Recognition of a PqqD family protein by a nanobody

A phenylalanine stands out from the strands of this site on a PqqD family protein from Altererythrobacter, with aliphatic side chains beside it and an acidic stretch beyond.

Target sequence: MNAIIKQQADLIETQVDDELVIVSLVNGEFYSLKDTGLAIWQAIDGTRDEASLISTLASKCGAPEVEIAEDVQTFLSDLELNGFIKSR

Starting nanobody (VHH): DVQLQASGGGSVQAGGSLRLSCVASQNILNEYVMGWYRQVPGSQRERVALIFKDHTLYAGSVEGRFTISRDNAKNSIYLQMNNLKPEDSAVYYCRAFPQSSYWGQGTQVTVSS

Modelled complex:
Amino acid sequence: MNAIIKQQADLIETQVDDELVIVSLVNGEFYSLKDTGLAIWQAIDGTRDEASLISTLASKCGAPEVEIAEDVQTFLSDLELNGFIKSR
Amino acid sequence: DVQLQASGGGSVQAGGSLRLSCVASQNILNEYVMGWYRQVPGSQRERVALIFKDHTLYAGSVEGRFTISRDNAKNSIYLQMNNLKPEDSAVYYCRAFPQSSYWGQGTQVTVSS
């Protein structure tokens, strides 16, 4: 069980209104986060593994885990590929 | 702190073009994300475009019409704005991240219908 951790030293976050933009200092990739993506990003607090994160998000959204799991997993994989997060 | 000076605004008819410039007081283009934001009085600020090295991000409303670019030798970034629309009228600001949110004086763009 490996907690998901934001790589804060390797990224920049900037919020403008309802949008959070994160930028990788490693490869220069950008994400514009609103709604679901922002909720996922905000739920990464350094204490949750993937299963806990999905459970927490499903509870907050009032949705079954099965409905959100694949989207959450895909988003986390993209974040990890671009150096925004790691599993520890 | 890095100081940023935006210029190149003005008045233009719909369908026209403008090129904005932002000059940094220090050589920062390889260390900082830079970009353009815009604001109409009474509204929230909107991200227009960001650039870091060769990577760019555009607001959906300007994609295909605006191009952000940089010139490291001049410590500058640019925004080429084509096919301008009245809804593009705003004060345009440039920023460098991760600096604090300083929204110094911008440059006014006015697009008449």

Residues are numbered sequentially along each chain, without an antibody numbering scheme. In the starting complex that phenylalanine, target Phe30, is surrounded by binder Val33 of CDR1 and Leu50, Phe52, His55 and Leu57 of CDR2. CDR3 meets target Ile12 and Thr14, while the framework reaches target Val16, Asp17, Glu19 and Ser32.

All structures and effects here come from computing and comparing models, and none is measured. Each variant is made from the best binder so far, the incumbent, and judged against it.

Variant 1. F52Y, in CDR2, is predicted to destabilize the complex. Binder Phe52 lies against target Val23, Leu25, Gly28 and Phe30, whereas the tyrosine variant cannot be placed reliably. An added hydroxyl may be awkward to bury with the loop in its starting form. The incumbent stays.

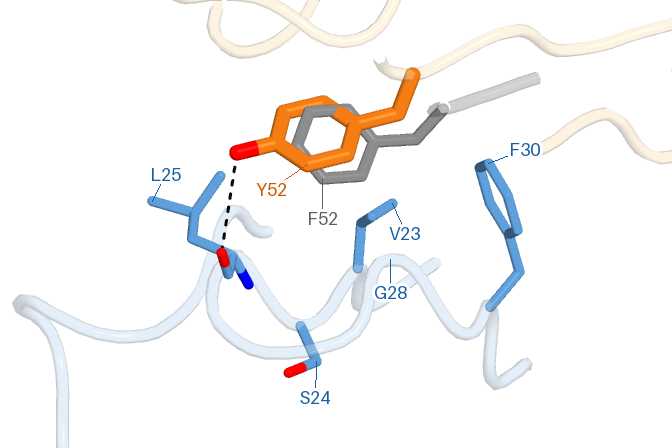
F52Y is shown with the old side chain in gray, the new one in orange, and target Val23, Ser24, Leu25, Gly28 and Phe30 in blue. Dashes in these pictures mark polar contacts in a single prediction; only those that persist from model to model count as bonds in the text.

Variant 2. For N30D in CDR1 with H55N in CDR2, the predicted effect is negative. Binder Asn30 has no lasting contact with the target, while His55 hydrogen-bonds to the backbone of target Asn27 and rests on Gly28 and Phe30. The new binding geometry is uncertain, and this comparison alone cannot divide the cost between the mutations. Neither is kept.

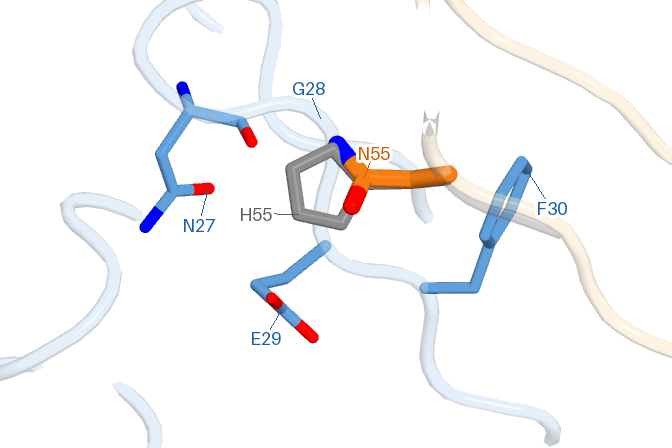
H55N is overlaid on the earlier design's pose, beside target Asn27, Gly28, Glu29 and Phe30.

Variant 3. F52L is predicted to impair binding. The binder ring's contacts with target Val23, Leu25, Gly28 and Phe30 give way to an ill-defined interface. Leucine is hydrophobic but smaller and branched, which suggests that this patch needs the breadth of a ring. Binder Phe52 is retained.

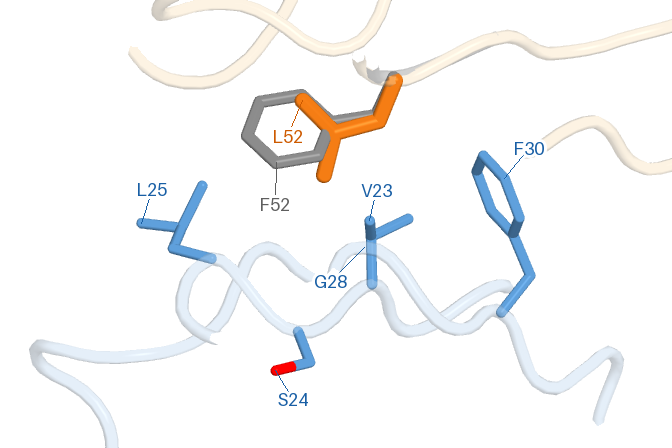
F52L is superimposed on the earlier pose, with target Val23, Ser24, Leu25, Gly28 and Phe30.

Variant 4. With K53R in CDR2, predicted affinity decreases. Binder Lys53 has no regular partner on the target, and arginine preserves its charge, yet the variant finds no dependable orientation. The contacts do not explain the loss, and lysine stays.

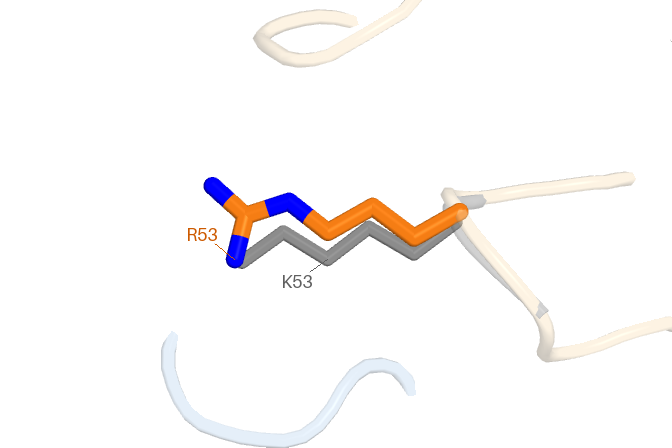
K53R is laid onto the earlier pose, with no target residue near enough to draw.

Variant 5. L50I, in CDR2, is predicted to diminish binding. Binder Leu50 fits against target Val21 and Phe30; where isoleucine would sit is unclear. The two are isomers, so moving the branch closer to the backbone may spoil a fit that depends on shape. The starting design remains the incumbent.

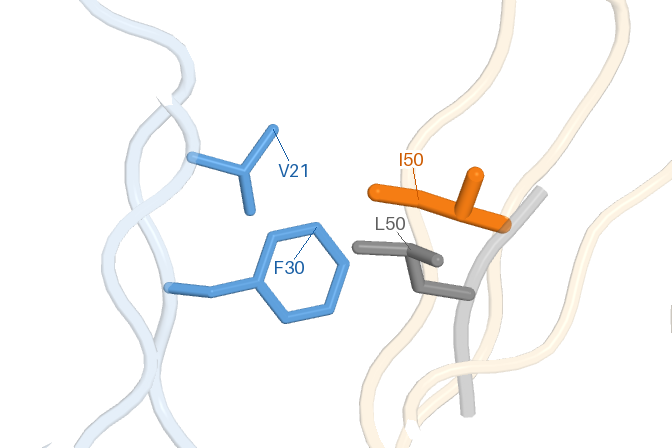
L50I appears beside target Val21 and Phe30.

Variant 6. H55N alone is predicted to improve binding greatly. Like histidine, binder Asn55 touches target Gly28 and Phe30 and hydrogen-bonds to the backbone of Asn27, but it also bonds to the backbone of Gly28. The compact amide probably matches this turn of the target chain better than the imidazole does. In the framework, Gln44 gains contact with target Asp18, and Arg45 forms a salt bridge with target Asp17. This variant becomes the incumbent, and it points to N30D as the liability in variant 2.

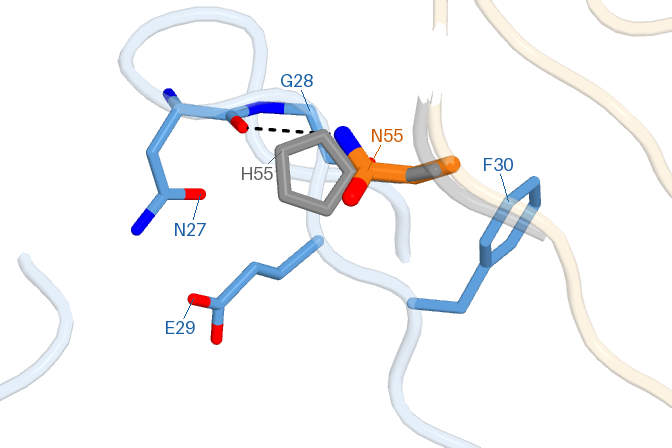
H55N is seen against target Asn27, Gly28, Glu29 and Phe30.

Variant 7. F52W and N55D in CDR2, with F97T in CDR3, are predicted to destabilize the complex severely. No trustworthy arrangement emerges. Tryptophan may crowd the patch around target Val23, aspartate lacks the amide that can donate a hydrogen bond to the target backbone, and threonine removes the ring that covers target Ile12 and Thr14. Any of these could be responsible, and all are dropped.

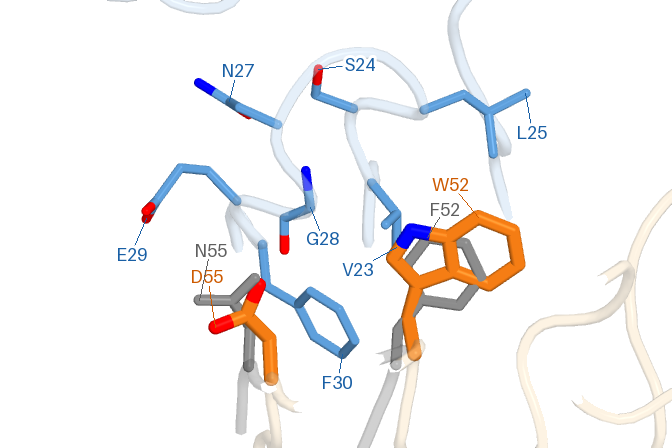
F52W and N55D are shown with target Val23, Ser24, Leu25, Asn27, Gly28, Glu29 and Phe30.

Variant 8. When L50I, N55S and F97Y are combined, predicted affinity decreases sharply. The replaced residues touch target Val21, the Asn27–Gly28 backbone and Ile12, respectively, and their successors cannot be located with confidence. L50I is already unfavorable alone in variant 5, and serine may be too short to make both of asparagine's hydrogen bonds, but the share of each mutation is unknown. The incumbent holds.

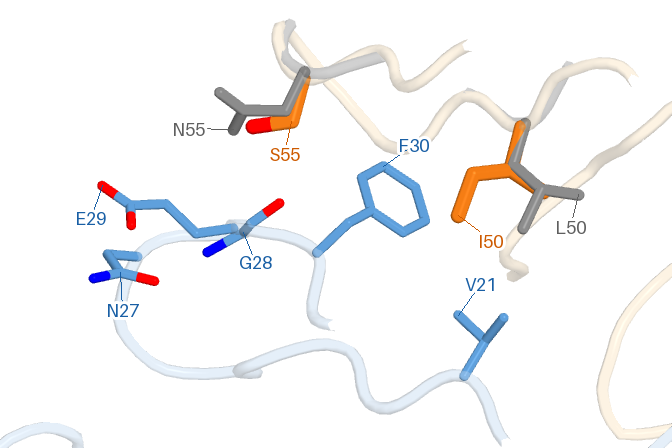
N55S and L50I are overlaid on the earlier pose, near target Val21, Asn27, Gly28, Glu29 and Phe30.

Variant 9. I51M and F52Y in CDR2, with Q99E in CDR3, are predicted to boost binding. Binder Met51 only grazes target Phe30, as isoleucine does, and Tyr52 keeps phenylalanine's contacts with target Val23, Leu25, Gly28 and Phe30. Binder Glu99 brushes target Thr14 and Gln15, where glutamine has no steady contact. Meanwhile binder Arg95 loses its hydrogen bond and packing with target Thr14, and Phe97 leaves target Ile12. These contacts offer no clear reason for the gain, though the contrast with variant 1 suggests that tyrosine's value depends on its neighbors. All three mutations are carried forward.

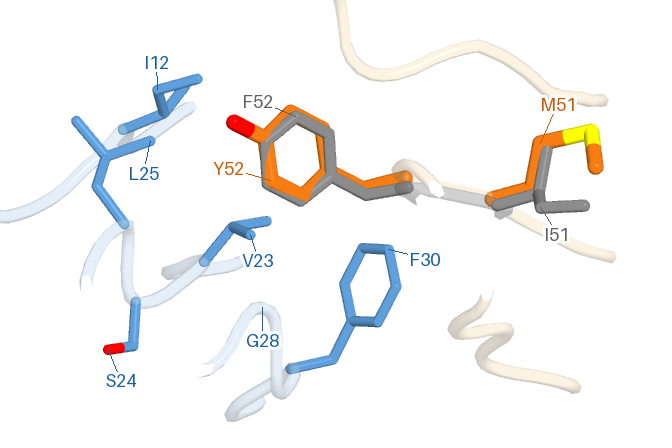
F52Y and I51M appear with target Ile12, Val23, Ser24, Leu25, Gly28 and Phe30.

Variant 10. The predicted effect of Y52R with L57V, both in CDR2, is strongly negative. Binder Tyr52 and Leu57 both lean on target Phe30, and without them the model settles on no convincing complex. A charge probably suits this nonpolar patch poorly, and valine may fall short of the target's ring. The pair is discarded.

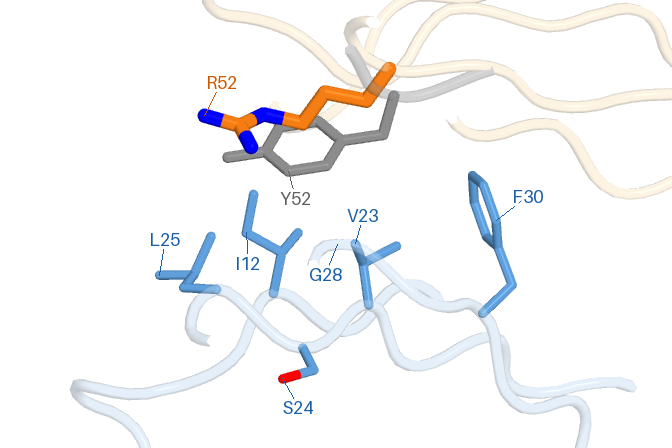
Y52R is placed on the earlier pose, among target Ile12, Val23, Ser24, Leu25, Gly28 and Phe30.

Variant 11. V33I in CDR1, together with Y52H and N55M, is predicted to impair binding greatly. All three binder positions border target Phe30 in the incumbent, and their new contacts are unresolved. Methionine cannot reproduce an amide's hydrogen bond to the backbone of target Gly28, histidine offers a smaller, more polar ring, and isoleucine adds bulk. Each is a plausible cost, and none is adopted.

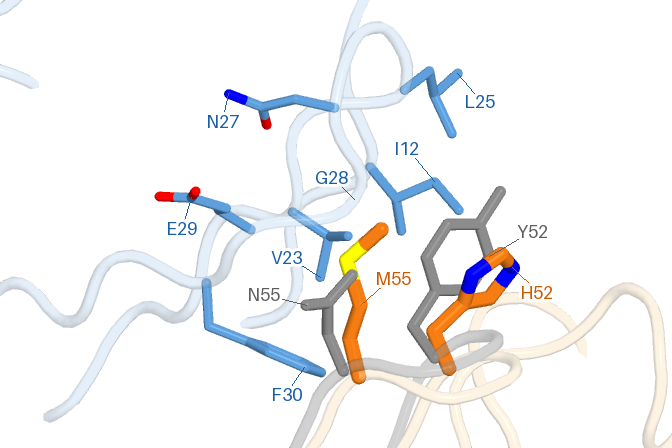
N55M and Y52H are superimposed on the earlier pose, with target Ile12, Val23, Leu25, Asn27, Gly28, Glu29 and Phe30.

Variant 12. With F97R, predicted affinity decreases steeply. Binder Phe97 rests on target Thr14, while the arginine variant has no well-defined position. A flat, neutral ring seems to cover this strand better than a flexible, charged chain. Phenylalanine stays.

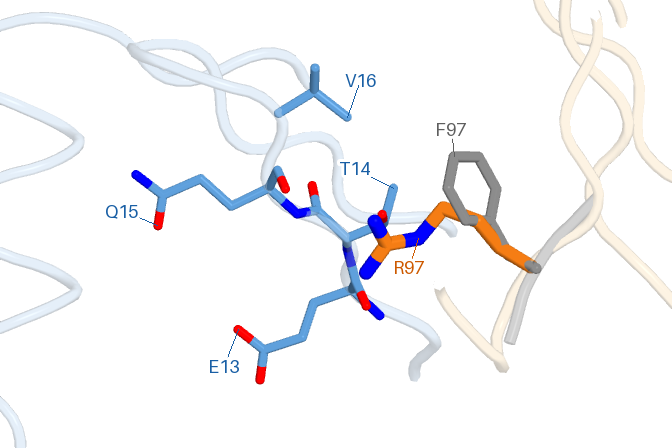
F97R is laid onto the earlier pose, alongside target Glu13, Thr14, Gln15 and Val16.

Variant 13. M51I and Y52F, which restore two starting residues, are predicted to diminish binding greatly. In the incumbent, Met51 skims target Phe30 and Tyr52 covers the patch around it; after reversion the docking becomes uncertain. Binder Glu99 is still present, so Q99E alone appears unable to account for the gain in variant 9. Met51, Tyr52 or their combination matters in this setting, and both are kept.

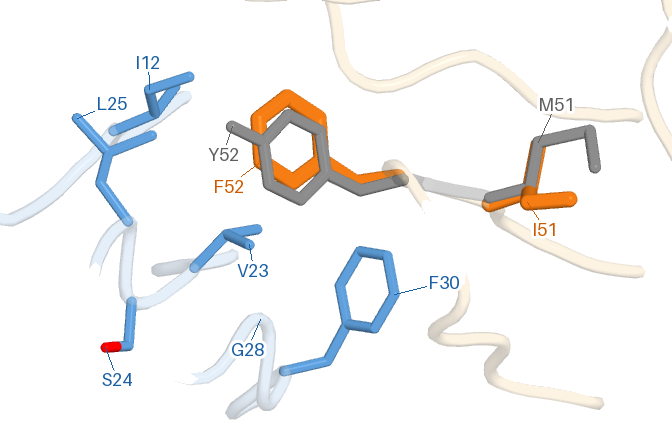
Y52F and M51I are shown near target Ile12, Val23, Ser24, Leu25, Gly28 and Phe30.

Variant 14. Y52S is predicted to destabilize the complex strongly. Serine keeps a hydroxyl but gives up the ring spanning target Val23, Leu25, Gly28 and Phe30, and no reliable binding mode remains. This single mutation suggests that a hydroxyl cannot stand in for the ring's reach and nonpolar surface. The incumbent is unchanged.

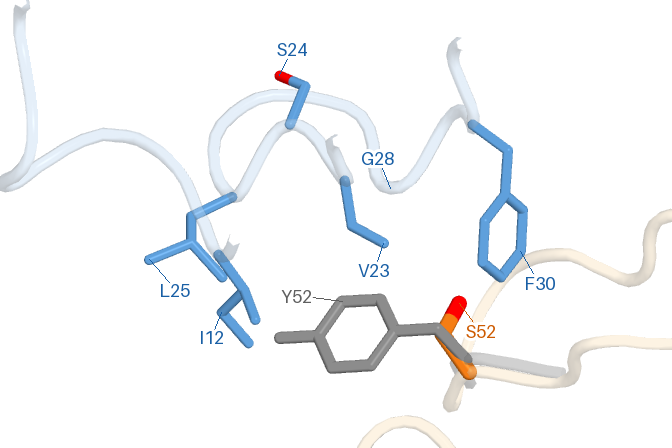
Y52S is overlaid on the earlier pose, facing target Ile12, Val23, Ser24, Leu25, Gly28 and Phe30.

Variant 15. For Y52I, L57F and F97Y, the predicted effect is large and negative. The first two alter the binder's packing around target Phe30 and the third its contact with target Thr14, leaving the geometry in doubt. Loss of the ring at position 52 fits the pattern of variants 3 and 14, although the larger side chains at 57 and 97 may contribute. None is retained.

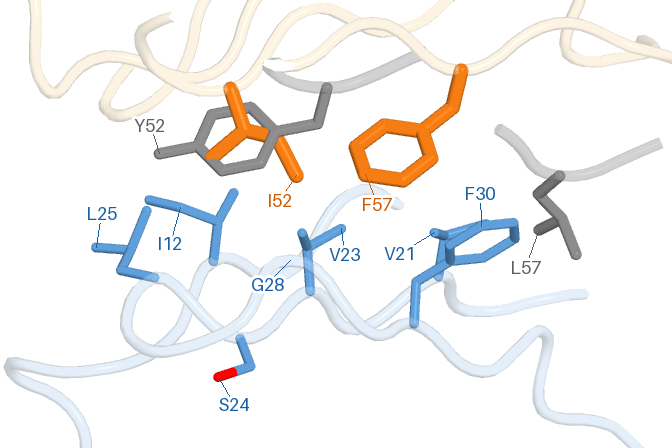
Y52I and L57F appear among target Ile12, Val21, Val23, Ser24, Leu25, Gly28 and Phe30.

Variant 16. R95F and S101D, both in CDR3, are predicted to stabilize the complex. Neither Arg95 nor Ser101 engages the target steadily in the incumbent. Now binder Phe95 lies on target Thr14 and Val16, Asp101 hydrogen-bonds to target Thr14, and Phe97 extends its contact to target Ile12 and Glu13. Threonine carries both a methyl and a hydroxyl, so a ring and a hydrogen-bond acceptor plausibly complement it together. The credit cannot be divided, and both mutations enter the incumbent.

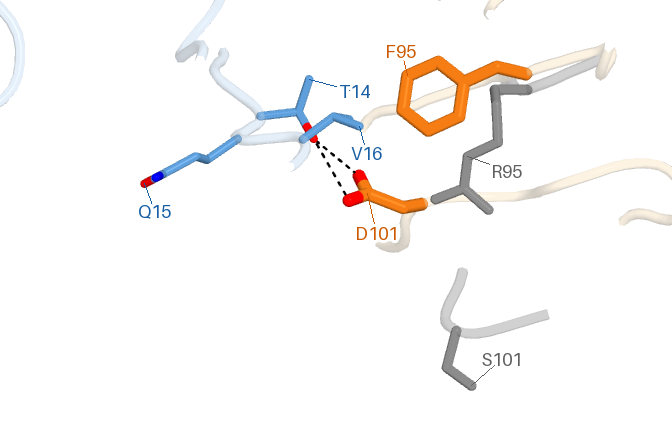
R95F and S101D are seen with target Thr14, Gln15 and Val16.

Variant 17. F97Q and P98I, both in CDR3, are predicted to impair binding severely. Binder Phe97 covers target Ile12, Glu13 and Thr14; glutamine keeps the packing only at Thr14, although it hydrogen-bonds to that residue and to the Glu13 backbone. Binder Pro98 sits against target Ile12, which isoleucine scarcely reaches. Elsewhere, binder Val33 trades target Phe30 for Ile12, Leu57 gains target Val21, and Asp101 loses its bond to target Thr14. The new contacts apparently do not repay those lost, and the pair is dropped.

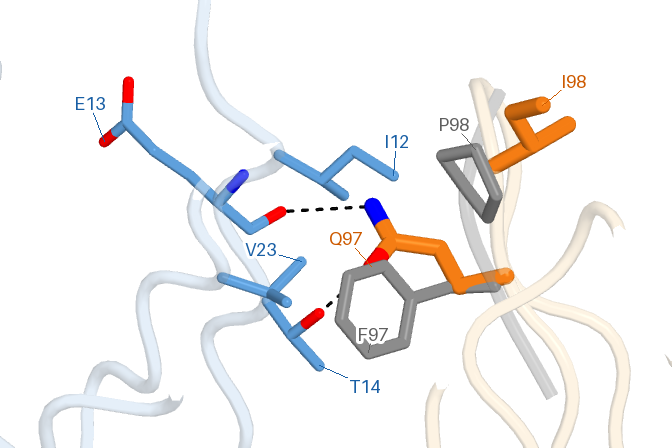
F97Q and P98I are shown beside target Ile12, Glu13, Thr14 and Val23.

The best design overall is variant 16, which carries I51M, F52Y, H55N, R95F, Q99E and S101D. It is predicted to bind far better than the starting nanobody, and its interface is modelled with confidence.

Final sequence: DVQLQASGGGSVQAGGSLRLSCVASQNILNEYVMGWYRQVPGSQRERVALMYKDNTLYAGSVEGRFTISRDNAKNSIYLQMNNLKPEDSAVYYCFAFPESDYWGQGTQVTVSS

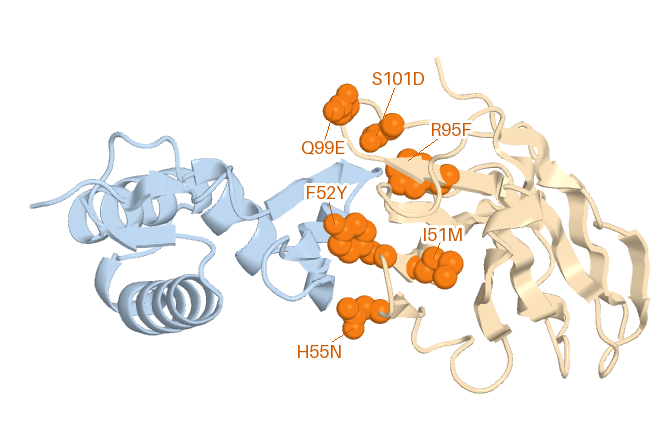
The whole final complex is shown with the target in pale blue, the binder in pale orange, and the side chains that differ from the start as orange spheres.

Against this target, the predictions favor a close nonpolar enclosure of Phe30 and its neighbors Val21, Val23 and Leu25, supplied by binder Val33, Leu50, Leu57 and a six-membered aromatic ring at position 52. That ring is preferably phenylalanine in the starting loop, while tyrosine paired with Met51 is favored once Asn55 and Glu99 are present. At binder position 55 they favor asparagine, a small neutral amide that bonds to the target backbone at Gly28 and gives the only gain traced to a single mutation.

Along the target strand from Ile12 to Val16, the favored binder offers rings, namely Tyr37, Phe95, Phe97, Pro98 and Trp103, with Asp101 as a polar partner for target Thr14. Framework Arg45 and Arg47 answer the charges of target Asp17 and Glu19, although no variant tests the framework directly.

The predictions argue against small, aliphatic or charged residues at binder position 52, isoleucine at 50, and replacement of Phe97, where arginine is unfavorable alone and other polar residues appear only in unfavorable combinations. They also disfavor N30D and K53R, at binder positions with no steady target contact, so a conservative mutation outside the interface cannot be assumed harmless.